# Fitting a minibinder to the strand edges of an IPT/TIG domain

An exposed β-strand edge offers backbone hydrogen bonds, but water already satisfies them. A binder must replace that water while fitting its side chains among greasy and charged neighbors. Here that problem was posed by the IPT/TIG domain of BACOVA_02650 from Bacteroides ovatus. All structures and binding outcomes below were computed by a model, and none was measured experimentally.

Target sequence: PYITRISATYPIKPGDQMTVIGGNFYEVQAVYLSTEQPAKDGTRPVDVQEITNYEVNNKYSQITLTAPA

Starting 93-residue minibinder: QSISIFIEANGINLAIHFDDNGKLIIPNVGFPKISPDKPTPFEVFIFKEDKDKDIVTVTIIEYELDKNGKLKELKTETKTMKYDDVKEFLKLQ

Predicted complex (target, then binder):
Amino acid sequence: PYITRISATYPIKPGDQMTVIGGNFYEVQAVYLSTEQPAKDGTRPVDVQEITNYEVNNKYSQITLTAPA
Amino acid sequence: QSISIFIEANGINLAIHFDDNGKLIIPNVGFPKISPDKPTPFEVFIFKEDKDKDIVTVTIIEYELDKNGKLKELKTETKTMKYDDVKEFLKLQ
């Protein structure tokens, strides 16, 4: 999978939609949000919030998610 | 105020970080292999609503992935449009 565009409203509020555009979003297993930045190797921090209501479009080129409270 | 998004897909972990100003800082793992002859474009659209004026300010940041897979910021543009025009703007992009 790869990312070519991100659309977001800033500042991010609960209920705002964020869109990740790219390609090859096959078998998306999990999406998480955090206020901590990733480690340099991309390792996910412990303090994350899992997003379970994300959607992947039928072309596997877009993930839409809604910012939680 | 900063936010990170982590996506697990097909055995790949992607990490994206927005700083306190909403700018992309560290796109990670999962970008396509960079062609040495052709930079790979990447765009970030950041929308700020002005609720009192029915205006949306769109900041468009153009990046390219360099040959080492690192993002290089090329250009930042700011446009203002009516809230109702945002959907049509996104379709043209």

The binder's first strand paired with the target from Gln29 to Ser34, and its fourth from Thr4 to Tyr10. Each variant was compared with the baseline, the best design so far, and its substitutions were carried forward only if it did better.

## 1. E43K and F45L

On the binder's fourth strand, Glu43 formed a salt bridge with target Arg5, and Phe45 lay against target Arg5 and Ser7. Predicted affinity diminished versus the baseline. No reliable pose emerged, but lysine could plausibly repel the arginine.

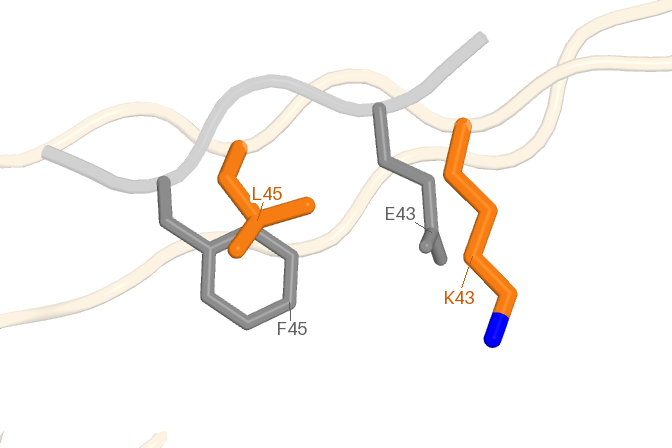
F45L and E43K, with the old binder overlaid on the new pose, old side chains gray and new ones orange; no target residue (otherwise blue) is close enough to appear. Each close-up shows one of several predicted models, with close polar atoms joined by dashes; the text goes by what most predictions agree on, which may be fewer bonds.

## 2. G30M

Binder Gly30 sat in a loop without a steady target contact. The model suggested that G30M loosened binding. The pose was uncertain, so contacts offered no explanation; the loop may need glycine's flexibility.

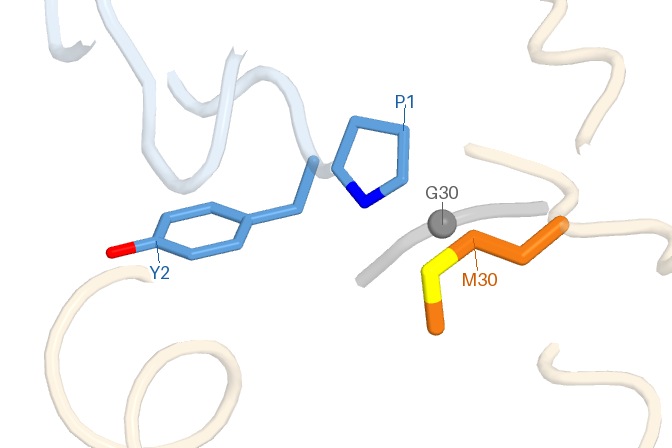
G30M beside target Pro1 and Tyr2.

## 3. F6H and F42N

The binder's first-strand Phe6 nestled among target Tyr32, Pro38, Arg44 and Pro45, while its fourth-strand Phe42 covered target Ile3 and Thr4. Bearing both substitutions, the binder was predicted to bind less strongly. Its placement was unresolved. Either polar replacement could have weakened hydrophobic packing.

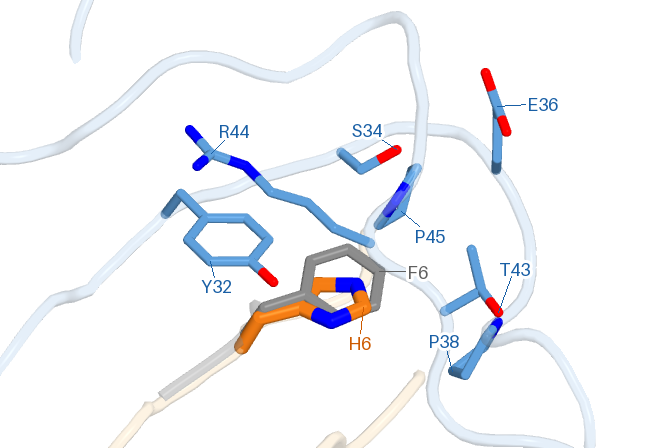
F6H among target Tyr32, Pro38, Arg44 and Pro45.

## 4. E8Q and E43L

Binder Glu8, on the first strand, touched target Ala30 and paired with target Arg44, as binder Glu43 did with target Arg5. Predicted affinity after these substitutions stood below the baseline's. No dependable pose resulted. Removing both acids may have reduced attraction to the arginines, though neither change was isolated.

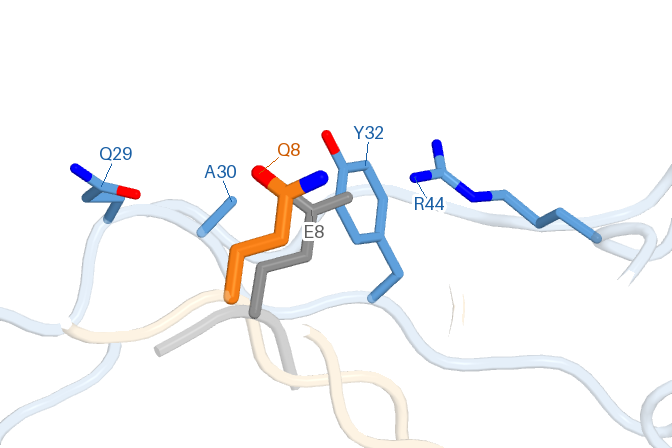
E8Q near target Gln29, Ala30, Tyr32 and Arg44.

## 5. E43K

This variant changed only binder Glu43, the partner of target Arg5. The model suggested that E43K left affinity lower than before. New contacts could not be assigned, but the charge reversal was sufficient for a loss, probably through repulsion.

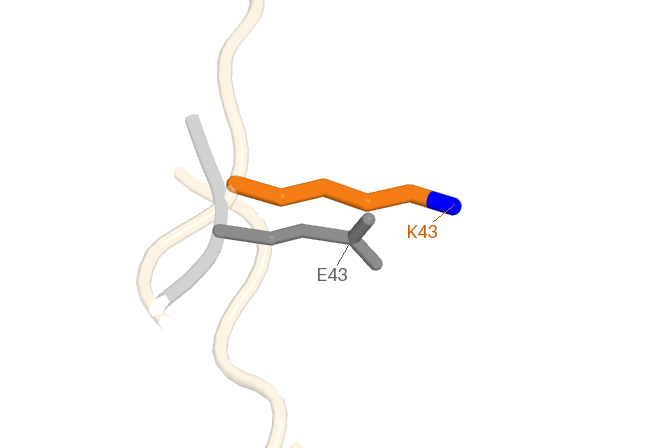
E43K, with the old binder overlaid on the new pose and no target residue near enough to draw.

## 6. I7S and N28W

The binder's first-strand Ile7 rested on target Val20 and Ile63; its third-strand Asn28 grazed target Lys40, Asp41 and Gly42. Following both substitutions, the modeled complex was about equally stable. Ser7 made only glancing contacts, while Trp28 pressed against the target's Lys40–Gly42 stretch and hydrogen-bonded to its backbone. Gain and loss may have canceled.

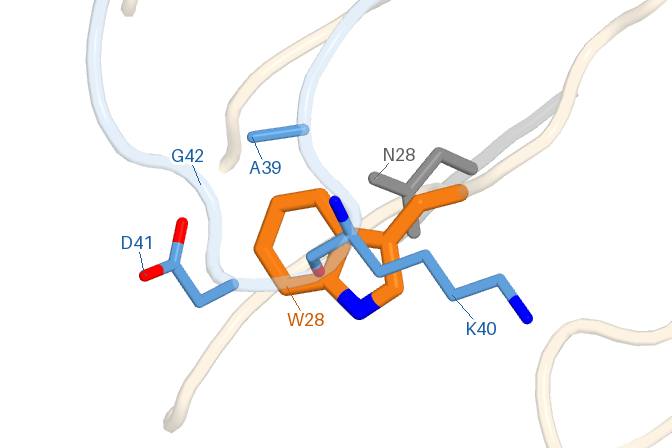
N28W beside target Ala39, Lys40, Asp41 and Gly42.

## 7. F6L and K87I

Binder Phe6 occupied the patch around target Tyr32 and Pro45, whereas Lys87, on the binder's helix, had no lasting target contact. Computed affinity diminished versus the baseline. The pose was unreliable. Leucine is also hydrophobic, so the patch may prefer a large, flat, nonpolar ring, although K87I could have contributed.

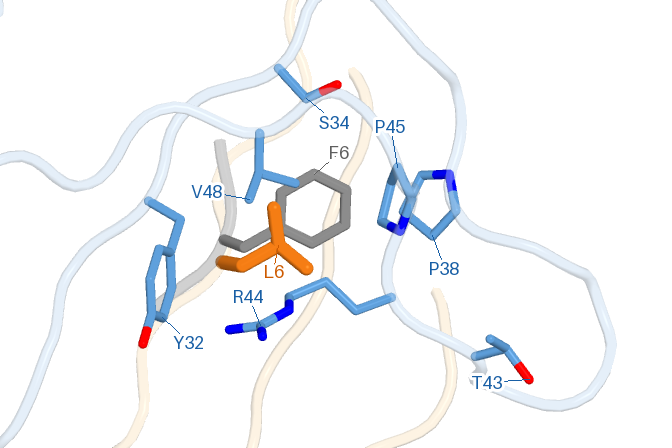
F6L among target Tyr32, Pro38, Arg44 and Pro45.

## 8. E8S and N28S

Binder Glu8 bridged to target Arg44, and binder Asn28 skimmed target Lys40 through Gly42. The modeled complex suggested that the pair left binding essentially unchanged. Ser8 kept the backbone pairing and hydrogen-bonded to target Gln29, while Ser28 brushed target Lys40. The salt bridges to both target arginines disappeared, perhaps offset by new contacts such as binder Pro27 against target Ala39 and Lys40.

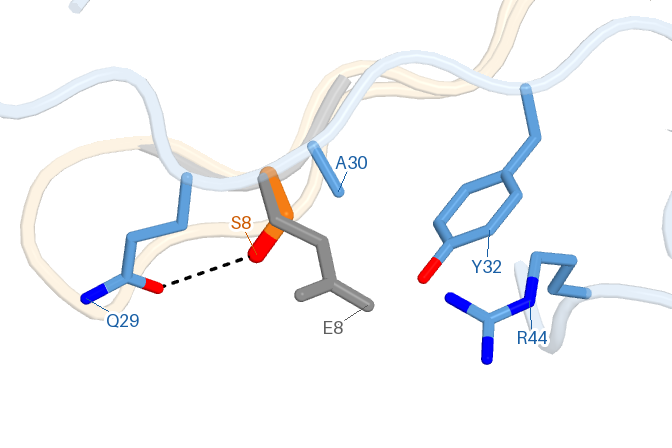
E8S near target Gln29, Ala30, Tyr32 and Arg44.

## 9. I12Y

Ile12, on the binder's second strand, leaned on target Pro1. Bearing I12Y, the binder was predicted to bind less strongly. It could not be placed with confidence; tyrosine may be too bulky here.

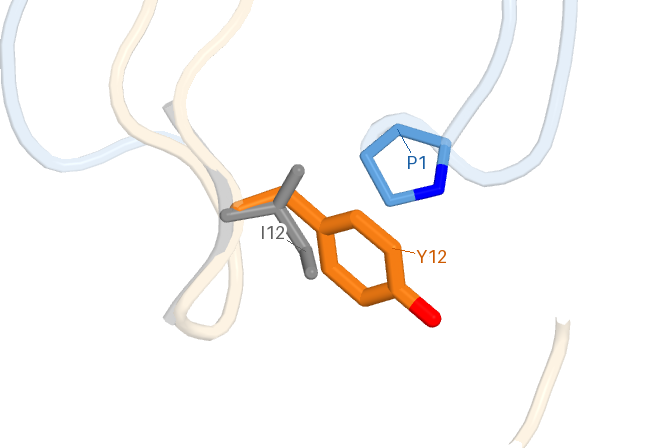
I12Y beside target Pro1.

## 10. L90Y

Leu90, on the binder's helix, scarcely reached target Ser7. Predicted affinity after L90Y stood above the baseline's, and the substitution was carried forward. Tyr90 settled against that serine, probably because its longer side chain spanned the gap.

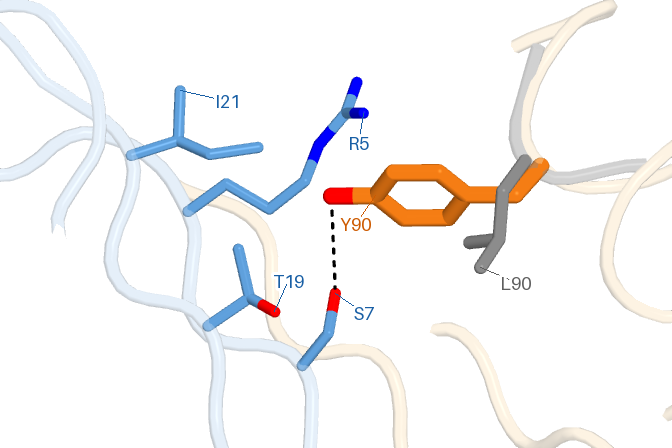
L90Y near target Arg5, Ser7, Thr19 and Ile21.

## 11. S2H and F47M

The binder's loop residue Ser2 hydrogen-bonded to the backbone of target Thr35, and its fourth-strand Phe47 paired with target Ala8 and Tyr10. The model suggested that the substitutions left affinity about where it was. His2 traded its bond for contact with target Gln37. Met47 touched target Thr9 and kept the pairing, which used backbone atoms and apparently needed no ring.

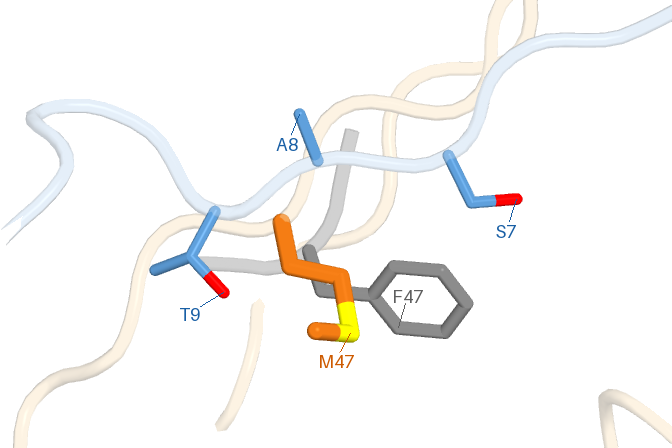
F47M beside target Ser7, Ala8 and Thr9.

## 12. E8S and E43K

Binder Glu8 and Glu43 formed salt bridges with target Arg44 and Arg5, respectively. Following both substitutions, the complex was predicted to be far less stable. No trustworthy pose remained. Losing one attraction while turning the other into repulsion could explain the large drop.

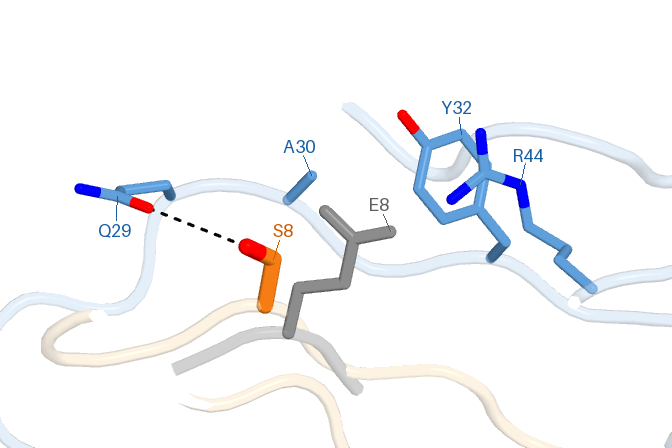
E8S with target Gln29, Ala30, Tyr32 and Arg44.

## 13. E8S

Besides bridging to target Arg44, binder Glu8 lay against target Ala30 and Tyr32. With E8S alone, predicted affinity diminished versus the baseline. Ser8 retained the backbone pairing and hydrogen-bonded to target Gln29, apparently too little to replace the charge and packing. In variant 8, N28S or the different baseline may have masked this cost.

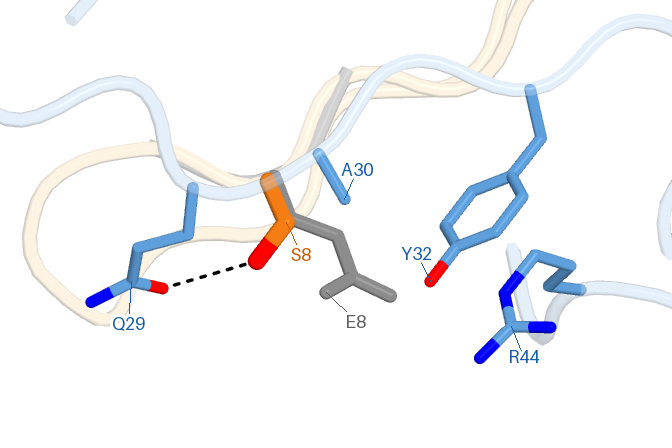
E8S beside target Gln29, Ala30, Tyr32 and Arg44.

## 14. A9S and F31K

The binder's first-strand Ala9 touched target Val28, and its loop residue Phe31 grazed target Tyr2. The modeled complex suggested that the pair tightened binding, and both joined the baseline.

Ser9 kept the Val28 contact, reached target Pro1 and hydrogen-bonded to the backbone of target Tyr26. Lys31 only brushed target Pro1 and Tyr2. Nearby, binder Asn10 gained a backbone bond to target Tyr26, while binder Glu8 lost its salt bridge and shifted its packing to target Gln29. The added hydrogen bonds may have secured the strand's end, but neither substitution was tested alone.

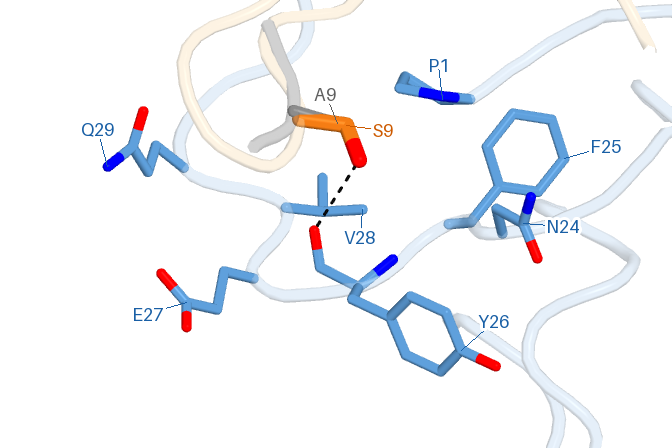
A9S among target Pro1, Tyr26, Glu27 and Val28.

## 15. E8S

Binder Glu8 now rested against target Gln29 and paired through its backbone with target Gln29 and Ala30. Bearing E8S, the binder was predicted to bind with roughly unchanged strength. Ser8 preserved the pairing and added a hydrogen bond to that glutamine. Unlike in variant 13, there was no salt bridge to lose, which probably made the exchange cheaper.

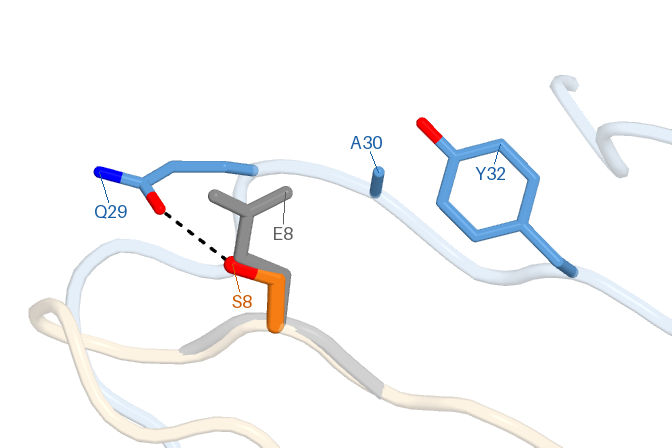
E8S near target Gln29, Ala30 and Tyr32.

## 16. F45I and I46F

On the binder's fourth strand, Phe45 contacted target Arg5 and Ser7, and Ile46 contacted target Tyr10. Computed affinity after the swap stood about level with the baseline's. Both replacements kept those partners, suggesting that either branched or aromatic hydrophobes could serve.

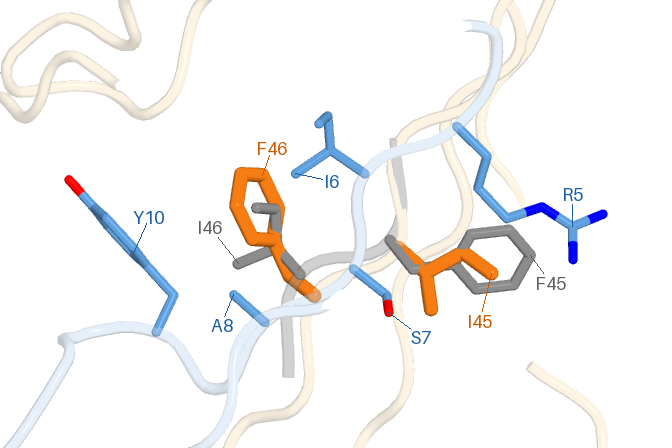
F45I and I46F along target Arg5, Ser7, Ala8 and Tyr10.

## 17. F42L and Y90L

Binder Phe42 spanned target Ile3 through Ile6. Binder Tyr90 lay against target Arg5 and Ser7, hydrogen-bonding to the latter. The model suggested that the pair left affinity slightly higher than before, so both were kept, undoing L90Y.

Leu42 touched only target Ile3 and Thr4, and Leu90 had no persistent target contact. These reduced contacts did not explain the gain. Since tyrosine had helped earlier, Leu42 may have fitted well enough to outweigh its removal.

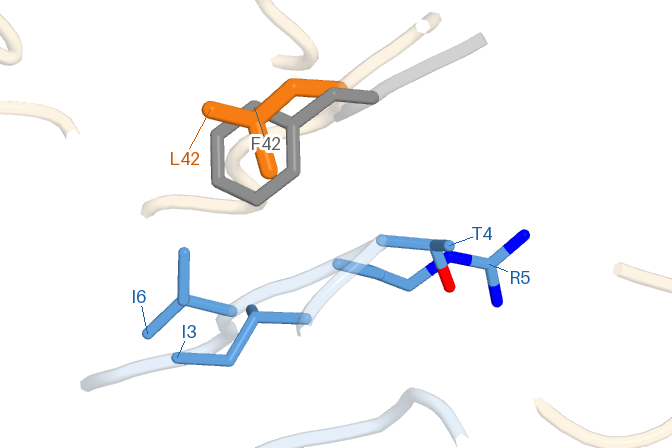
F42L beside target Ile3, Thr4, Arg5 and Ile6.

## 18. E43I and I46F

Binder Glu43 still held its salt bridge with target Arg5, and binder Ile46 touched target Tyr10. Following both substitutions, the modeled complex was about equally stable. Ile43 kept only the backbone bonds to target Thr4 and Ile6, while Phe46 covered target Ala8 and Tyr10. The bridge thus seemed dispensable here, perhaps because new contacts compensated.

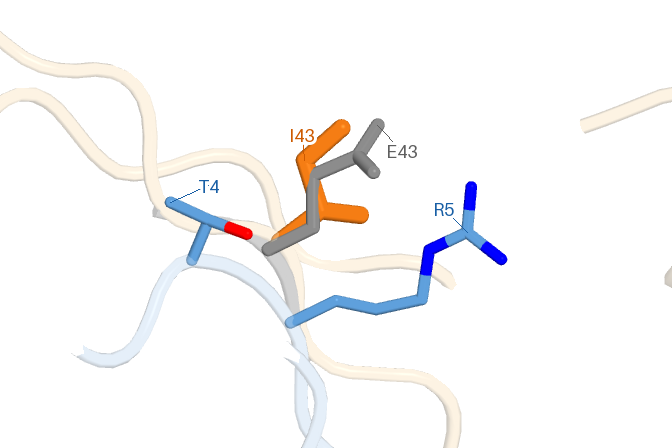
E43I beside target Thr4 and Arg5.

## 19. I16M and E49Q

The binder's second-strand Ile16 sat against target Ile6, and its fourth-strand Glu49 against target Thr9. Predicted affinity diminished sharply versus the baseline. Met16 contacted target Ile3 instead, Gln49 made no steady contact, and binder Ile3 and Ile5 lost target Met18. Flexible methionine may have unsettled the hydrophobic packing, though its effect was not separated from that of E49Q.

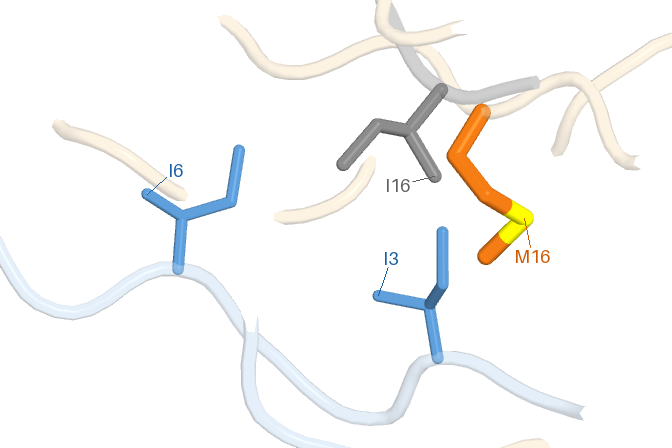
I16M near target Ile3 and Ile6.

## What the predictions favored

The best design was variant 17, which differed from the start by A9S, F31K and F42L. Its predicted binding was far better than the starting design's, with moderate confidence in the modeled interface.

Final sequence: QSISIFIESNGINLAIHFDDNGKLIIPNVGKPKISPDKPTPLEVFIFKEDKDKDIVTVTIIEYELDKNGKLKELKTETKTMKYDDVKEFLKLQ

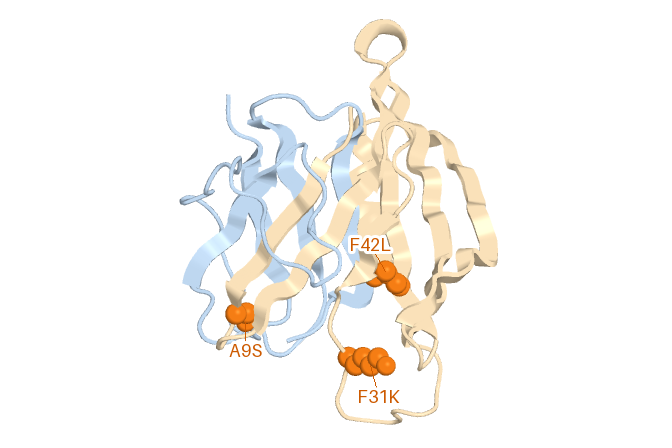
The final complex, with the target pale blue, the binder pale orange and side chains that differ from the start as orange spheres.

The predictions favored a binder whose first and fourth strands paired with two target edges, backed by hydrophobic side chains. These included binder Ile5 against target Met18 and Leu33, Phe6 in the patch around target Tyr32, Ile12 on target Pro1, Ile16 on target Ile6, and Leu42 on target Ile3. A small hydrogen-bonding serine at binder position 9 was favored in company with Lys31.

Binder positions 45 to 47 accepted other hydrophobic shapes where backbone pairing survived. An acid at binder position 8 appeared useful only while it reached target Arg44, and position 43 suited glutamate but tolerated isoleucine alongside I46F.

The predictions argued most directly against giving the binder lysine at 43, methionine at 30 or tyrosine at 12. On the weaker evidence of paired substitutions, they also discouraged replacing Phe6, making position 42 polar, or combining I16M with E49Q.